Designing a helical minibinder against MraZ

This site on MraZ, a transcriptional regulator from Acidithiobacillus ferrooxidans, posed a problem of mixed chemistry. Its helices presented aliphatic and aromatic side chains, bordered by charged residues and by loops rich in amides. A binder had to cover the nonpolar surface while leaving the polar groups either a partner or access to water.

The target sequence was: MFRGTHRHSLDSKGRMNVPARFRDWLNAHCDGQLVVTIDAQSQKGERCLVAYPLPTWEKVERRIAELPSNNPAARQFQRLFVGQSEELRLDAQARILLSPNLRKFAELDKELVLVGQIDKFEIWDAARWDACQETWLSGADGFACLGDLVL

The starting binder, 70 residues in three helices, was: SEAEEEADRLYAAFLNSLASEDDLPAAFGRYLRSFIRVAERSGDPELLRQARQLTADYRELVERHRAANQ

Here is the predicted structure of the unmutated complex.
């Protein structure tokens, strides 16, 4: 289970660490294997990546494969979401290498924020995360974004 | 358009739910109902055409799952 926000850096080659709790979970449940892709709900200025444990990704993939493919918008999102996906494995230092394409999509610089999402986690540029979070918490929209939740 | 952007967000939210969803036809059905509301509210002929196609897709998905459970 992935929880909390965690600040890490991206090195000049595109490597990032994951938090020790995320590493421990990934190693214990899926041999350090994960899939990183674009977040399907990304919008301009709010772009991020999402990382799935490999078994979780395989479930998502199987369900996408069951969907009828007659909708052009669905095909476009599938092309991006599945087509940009990259299978990765944690190294001995709990790092993964993000491709230039994924780094460009999410506009990643040297500082990152990882956001736990229970069965997956997000990877954000830190400056963009901070700006989004400020907007969500300080504006009239901050409380409104919680108002649609059904718990 | 604004309606097209809303429709795209509905599909993206549906995709993001797939990891945790146990009943694929039910999840698709919820997406379809929301899409239909957007299409009808907008009056956009292309979105209305897509809503009809998605309805047919939903029926096919339900039939496949019913057959698989026999």

All structures and all gains or losses in binding described here were computed, and none was checked by experiment.

In the starting model, the binder's first helix supplied much of the interface. Its Tyr11, Phe14, Leu15 and Leu18 lay across a target surface that included Val60, Ile64, Leu67, Phe77 and Phe81, while its Asn16 hydrogen bonded to target Asp39 and Gln41. The following loop met target Lys59 and Arg63, and the other two helices covered the target's stretch from Glu66 to Asn71. Each variant was made from the incumbent, the best design up to that point, and compared with it. Replacements always refer to the binder.

Q50L, in the third helix, was predicted to be helpful. Both the glutamine and the leucine only grazed target Asn71, and the salt bridge between binder Asp22 and target Lys59 was lost, so the contacts did not explain the gain. This variant became the incumbent.

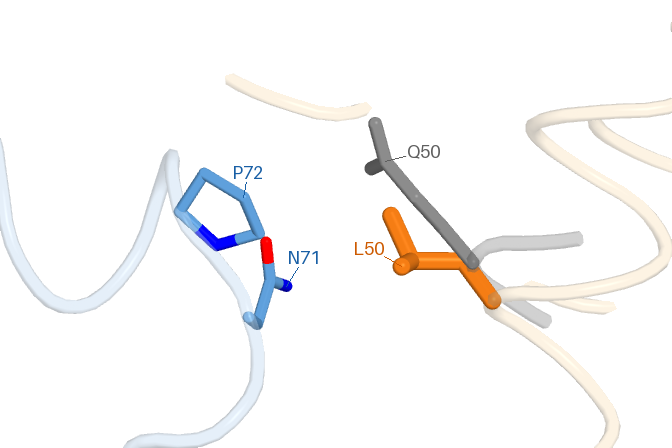
Q50L beside target Asn71 and Pro72, with the old side chain in gray, the new one in orange and target residues in blue. Each close-up shows one of several predicted models, with close polar atoms joined by dashes; a bond that most other predictions lack is treated as absent in the text.

S20R, at the end of the first helix, was predicted to be harmful and was dropped. Serine had only brushed target Asp119, whereas arginine formed a salt bridge with it and hydrogen bonded to the backbone of target Gln117. The new positive charge also sat near target Lys120, however, and binder Leu18 and Asp22 lost their backbone hydrogen bonds to target Arg63. Accommodating the longer side chain may have cost more than its new bonds returned.

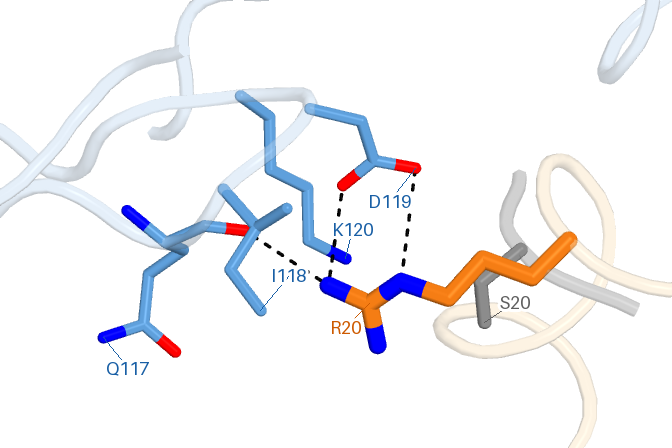
S20R with target Gln117, Ile118, Asp119 and Lys120.

For E2A, near the binder's amino terminus, the predicted effect was harmful. Neither residue held a steady contact with the target, although binder Leu18, Ala19 and Asp22 lost interactions farther along. Glutamate near the start of a helix can complement the helix dipole, so an indirect effect was plausible, but no direct contact accounted for the result. Glu2 stayed.

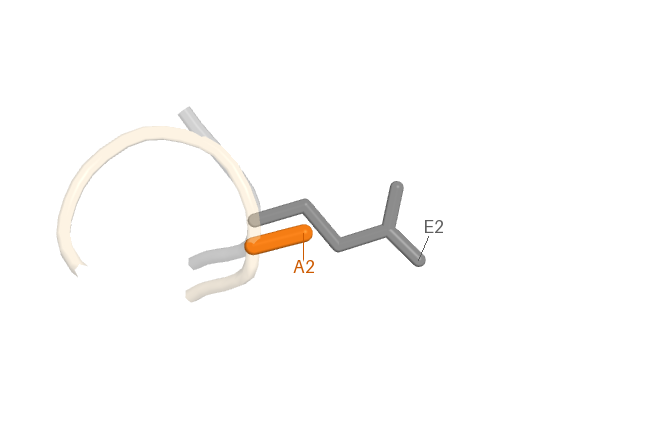
E2A, with no target residue near enough to be drawn.

L54Y, in the third helix, was predicted to be harmless but brought no gain, so the incumbent stood. Tyrosine turned a glancing contact with target Asn71 into packing and a hydrogen bond. Meanwhile binder Asp57 lost its hydrogen bond to target Asn70, which suggested an even trade along this polar loop.

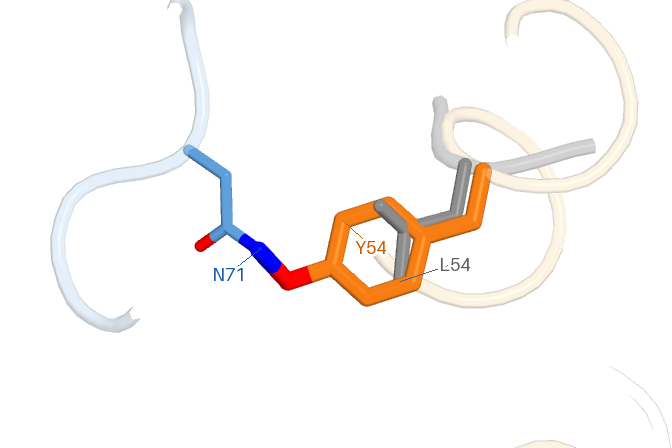
L54Y next to target Asn71.

The replacement L24Y, in the second helix, came out neutral in the prediction and was not kept. Leucine had rested against target Arg63, Glu66 and Leu67. Tyrosine kept the first two and hydrogen bonded to Glu66, but gave up Leu67. The added polar bond may simply have offset the lost nonpolar contact.

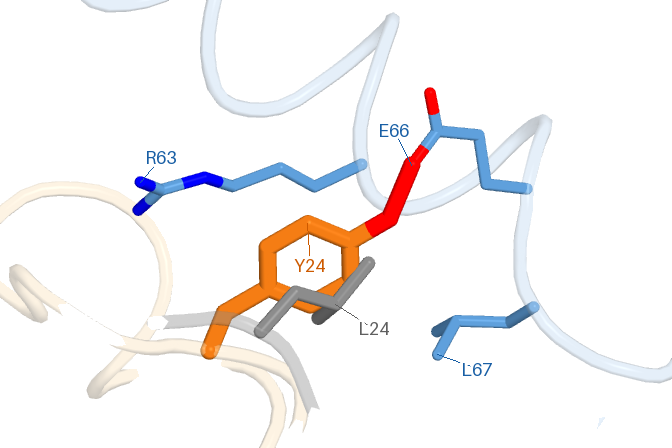
L24Y among target Arg63, Glu66 and Leu67.

A12T, in the middle of the first helix, was predicted to be severely harmful and was rejected. The alanine methyl had fitted against target Ala40, Gln41 and Phe77. With threonine, the binder could not be placed reliably, leaving no new contacts to interpret. A likely reason was that this spot had too little room for a branched side chain.

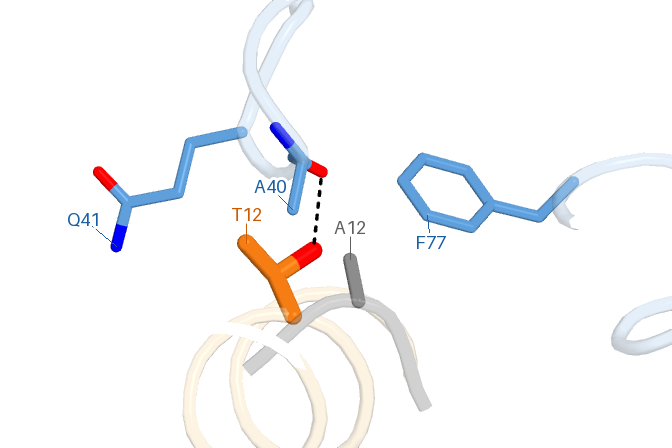
A12T with target Ala40, Gln41 and Phe77.

F28W in the second helix and R64H in the third were together predicted to be very harmful. Tryptophan made fuller contact with target Leu67 than phenylalanine had, but histidine lost the arginine's hydrogen bond to the backbone of target Glu66, perhaps for lack of reach. Backbone bonds from binder Leu18 and Glu21 to target Arg63 also disappeared. The damage could not be assigned to either replacement alone, and neither was retained.

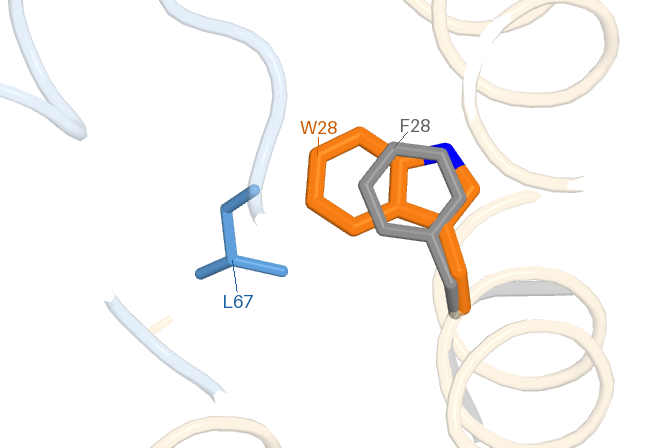
F28W beside target Leu67.

N16K, in the first helix, was strongly harmful by prediction. Asparagine had hydrogen bonded to target Asp39 and Gln41, with a backbone bond to target Lys120. Lysine kept a bond to Gln41 and formed salt bridges with target Asp39 and Glu122, yet binder Leu15 came off target Ala40 and binder Leu18 off target Val60. The compact amide probably satisfied this polar cluster without disturbing the neighboring leucines, and it stayed.

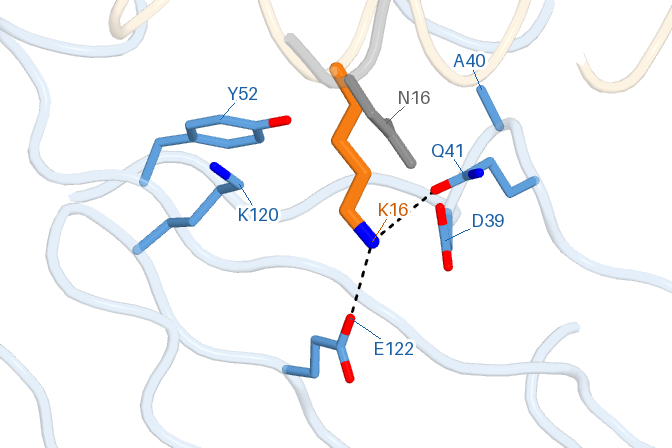
N16K with target Asp39, Ala40, Gln41, Tyr52, Lys120 and Glu122.

S20Y was predicted to do substantial harm and was discarded. Where serine had scarcely met target Asp119, tyrosine lay against it and hydrogen bonded to both it and the backbone of target Gln117. Elsewhere, binder Asn16 lost its bond to target Asp39, and binder Leu15 its contact with target Ala40. Since arginine had also fared poorly here, bulk seemed a better common explanation than charge.

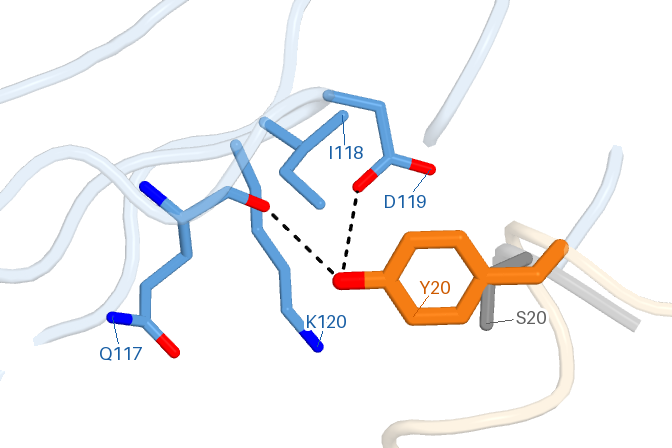
S20Y alongside the target segment from Gln117 to Lys120.

With L54H, the prediction was for harm, and leucine remained. Histidine packed against and hydrogen bonded to target Asn71, which leucine had hardly reached, while binder His65 lost its bond to target Glu66. Tyrosine had made the same local contacts without penalty, so those contacts did not explain the difference. In neither case did the extra hydrogen bond yield a better design.

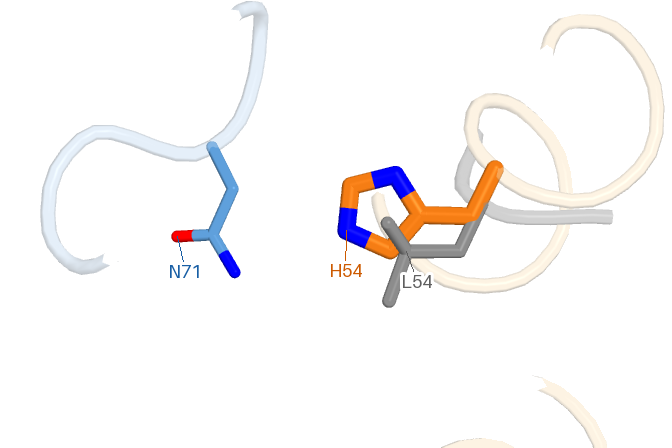
L54H next to target Asn71.

Y11V, in the first helix, was predicted to be highly harmful. The tyrosine had spanned target Ala74 and Phe77, whereas valine reached only Phe77. Binder Asp8 also lost its contact with Phe77, and binder Leu15 shifted from target Ala40 and Ile64 toward it. A short, branched residue apparently could not replace the broad ring in seating this helix, so Tyr11 was kept.

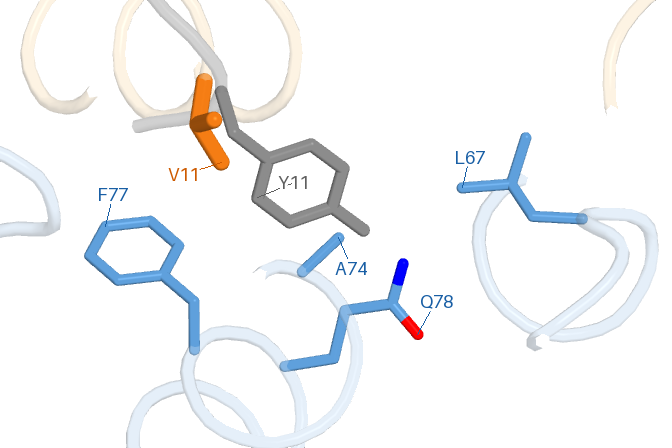
Y11V with target Leu67, Ala74, Phe77 and Gln78.

The pair A12G and F14L, both in the first helix, was predicted to be helpful. Glycine made only light contact with target Ala40 and Gln41 and no longer met Phe77, while leucine took over the phenylalanine's packing against target Leu67. Binder Ala13 now reached target Gln41, binder Leu15 reached target Phe81, and the salt bridge from binder Asp22 to target Lys59 returned. Smaller side chains may have let the helix settle more favorably, consistent with the threonine result at position 12, but neither replacement was tested alone. Both joined Q50L in the new incumbent.

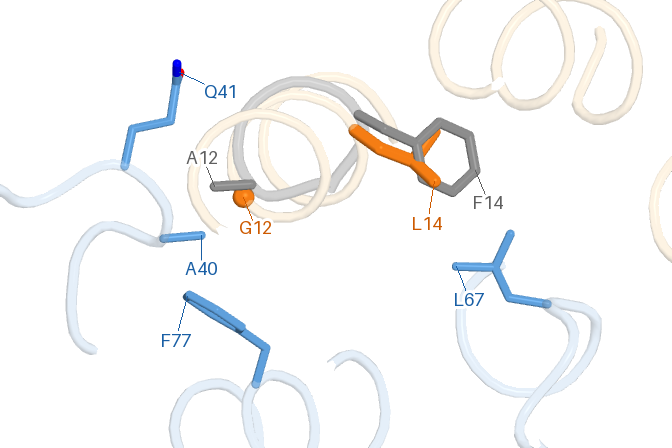
A12G and F14L with target Ala40, Gln41, Leu67 and Phe77.

E21Q, in the loop after the first helix, was predicted to be harmless, with no advantage that would displace the incumbent. Glutamate had made a backbone hydrogen bond to target Arg63, whereas glutamine only skimmed Arg63 and Lys59. Binder Asp22 lost its salt bridge, but binder Leu18 and Ser20 gained backbone bonds to these basic target residues, which may have compensated.

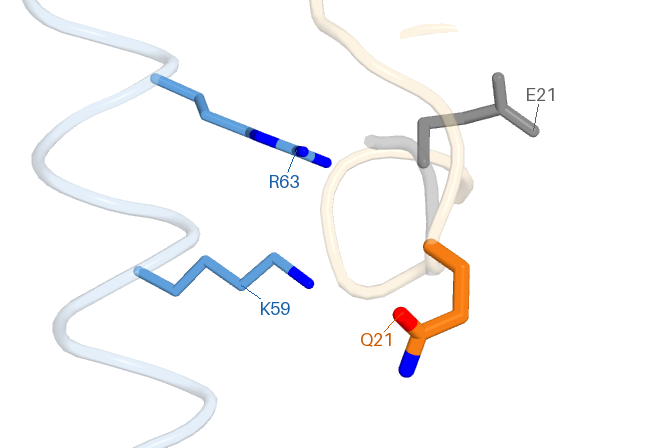
E21Q near target Lys59 and Arg63.

L50Q, which restored the original glutamine, was predicted to be helpful and was carried forward. Like leucine, glutamine touched target Asn71 only lightly, and it also brushed Pro72. The clearer gains lay elsewhere: binder Tyr31 hydrogen bonded to target Asn71, binder Tyr11 extended onto target Ala73, and binder Leu15 met target Phe77. Opposite replacements at position 50 had thus each been favored. The preference may have depended on the changes in the first helix, but the position's own contacts did not explain it.

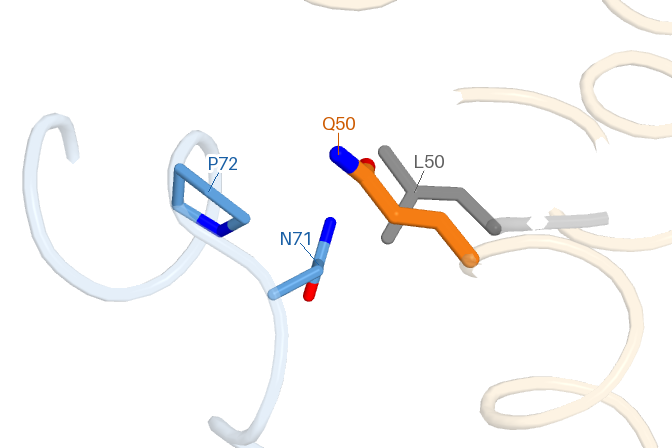
L50Q beside target Asn71 and Pro72.

L18E, in the first helix, was predicted to be severely harmful and was set aside. Leucine had packed against target Val60 and Arg63, and the glutamate variant gave no trustworthy bound arrangement. Despite the nearby arginine, the cost of stripping water from a carboxylate beside a valine was probably too high.

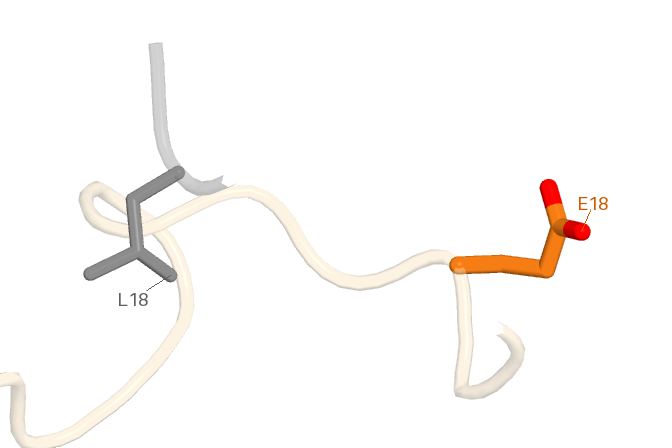
L18E with the old binder laid onto the new pose and no target residue near enough to be drawn.

For Y31N, in the second helix, the predicted harm was large. Tyrosine had hydrogen bonded to target Asn71, whereas asparagine, though capable of similar bonds, made no lasting contact and was presumably too short. Binder Tyr11 switched its hydrogen bond from target Gln78 to Asn71, and binder Ala19 lost target Tyr52, suggesting a wider rearrangement. Tyr31 was retained.

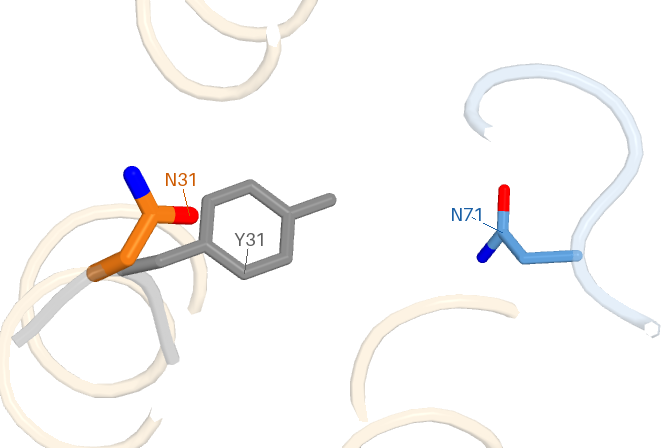
Y31N with target Asn71.

A19Q, late in the first helix, was predicted to be very harmful and was not adopted. Alanine had sat against target Tyr52 and made a backbone hydrogen bond to target Lys59. Glutamine exchanged these for marginal contacts scattered over the surrounding helix and loop, and binder Asn16 lost its backbone bond to target Lys120. The space seemed suited to a methyl group and not to a long amide.

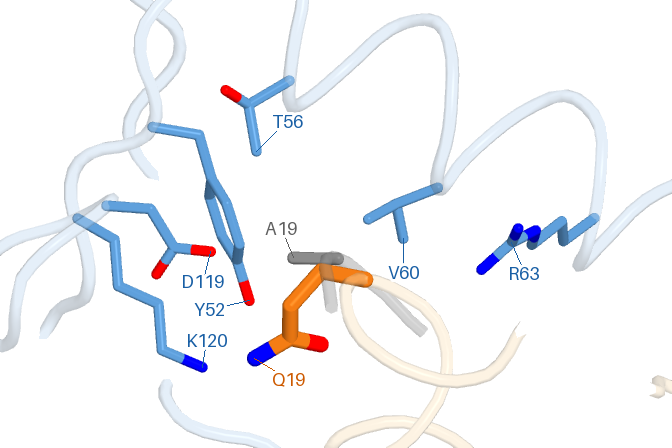
A19Q among target Tyr52, Thr56, Val60, Arg63, Asp119 and Lys120.

Y11L and L18M, made together, were predicted to be strongly harmful, and the incumbent stood. Leucine at position 11 still met target Ala74 and Phe77 but lost the tyrosine's contact with Ala73 and its hydrogen bond to Gln78. Methionine preserved the packing against target Val60 and Arg63 and added a backbone bond to the latter. As with Y11V, binder Asp8 came away from target Phe77. Loss of the tyrosine was therefore the likelier cause, although a contribution from methionine could not be excluded.

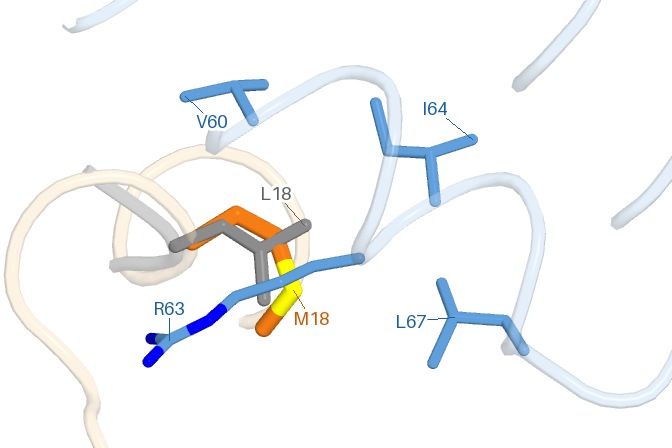
L18M with target Val60, Arg63, Ile64 and Leu67.

The best design overall was the incumbent produced by L50Q. With position 50 back to glutamine, it differed from the start only by A12G and F14L. It was predicted to be far better than the starting binder, and its interface was modelled with confidence.

Its sequence was: SEAEEEADRLYGALLNSLASEDDLPAAFGRYLRSFIRVAERSGDPELLRQARQLTADYRELVERHRAANQ

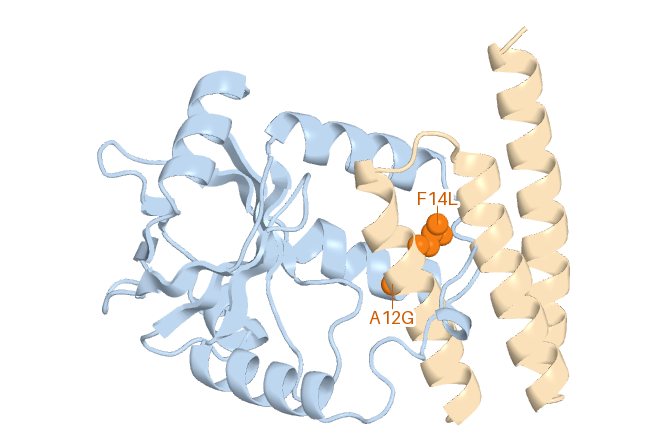
The final complex, with the target in pale blue, the binder in pale orange and side chains that differ from the start as orange spheres.

The predictions favored a binder whose first helix fitted closely over the target's nonpolar surface. Binder Tyr11 supplied a broad ring for target Ala73, Ala74 and Phe77, along with a hydrogen bond to Gln78. Binder Leu14, Leu15 and Leu18 covered target Leu67, Ile64, Phe81 and Val60. Among these larger residues, the preferred binder side chains were compact: glycine or alanine at 12, asparagine at 16, alanine at 19 and serine at 20. Around the edge, binder Tyr31 had the reach to bond with target Asn71, and the best model paired binder Asp22 with target Lys59, binder Asp57 with target Asn70, and binder Arg64 and His65 with target Glu66.

The predictions disfavored added bulk at binder positions 12, 19 and 20, lysine at 16, an acid at 18, and smaller substitutes for Tyr11 or Tyr31. Positions 21, 24 and 54 each tolerated a replacement without benefit. New salt bridges and hydrogen bonds were poor guides on their own, since several variants that gained them lost established contacts elsewhere and were predicted to bind less well.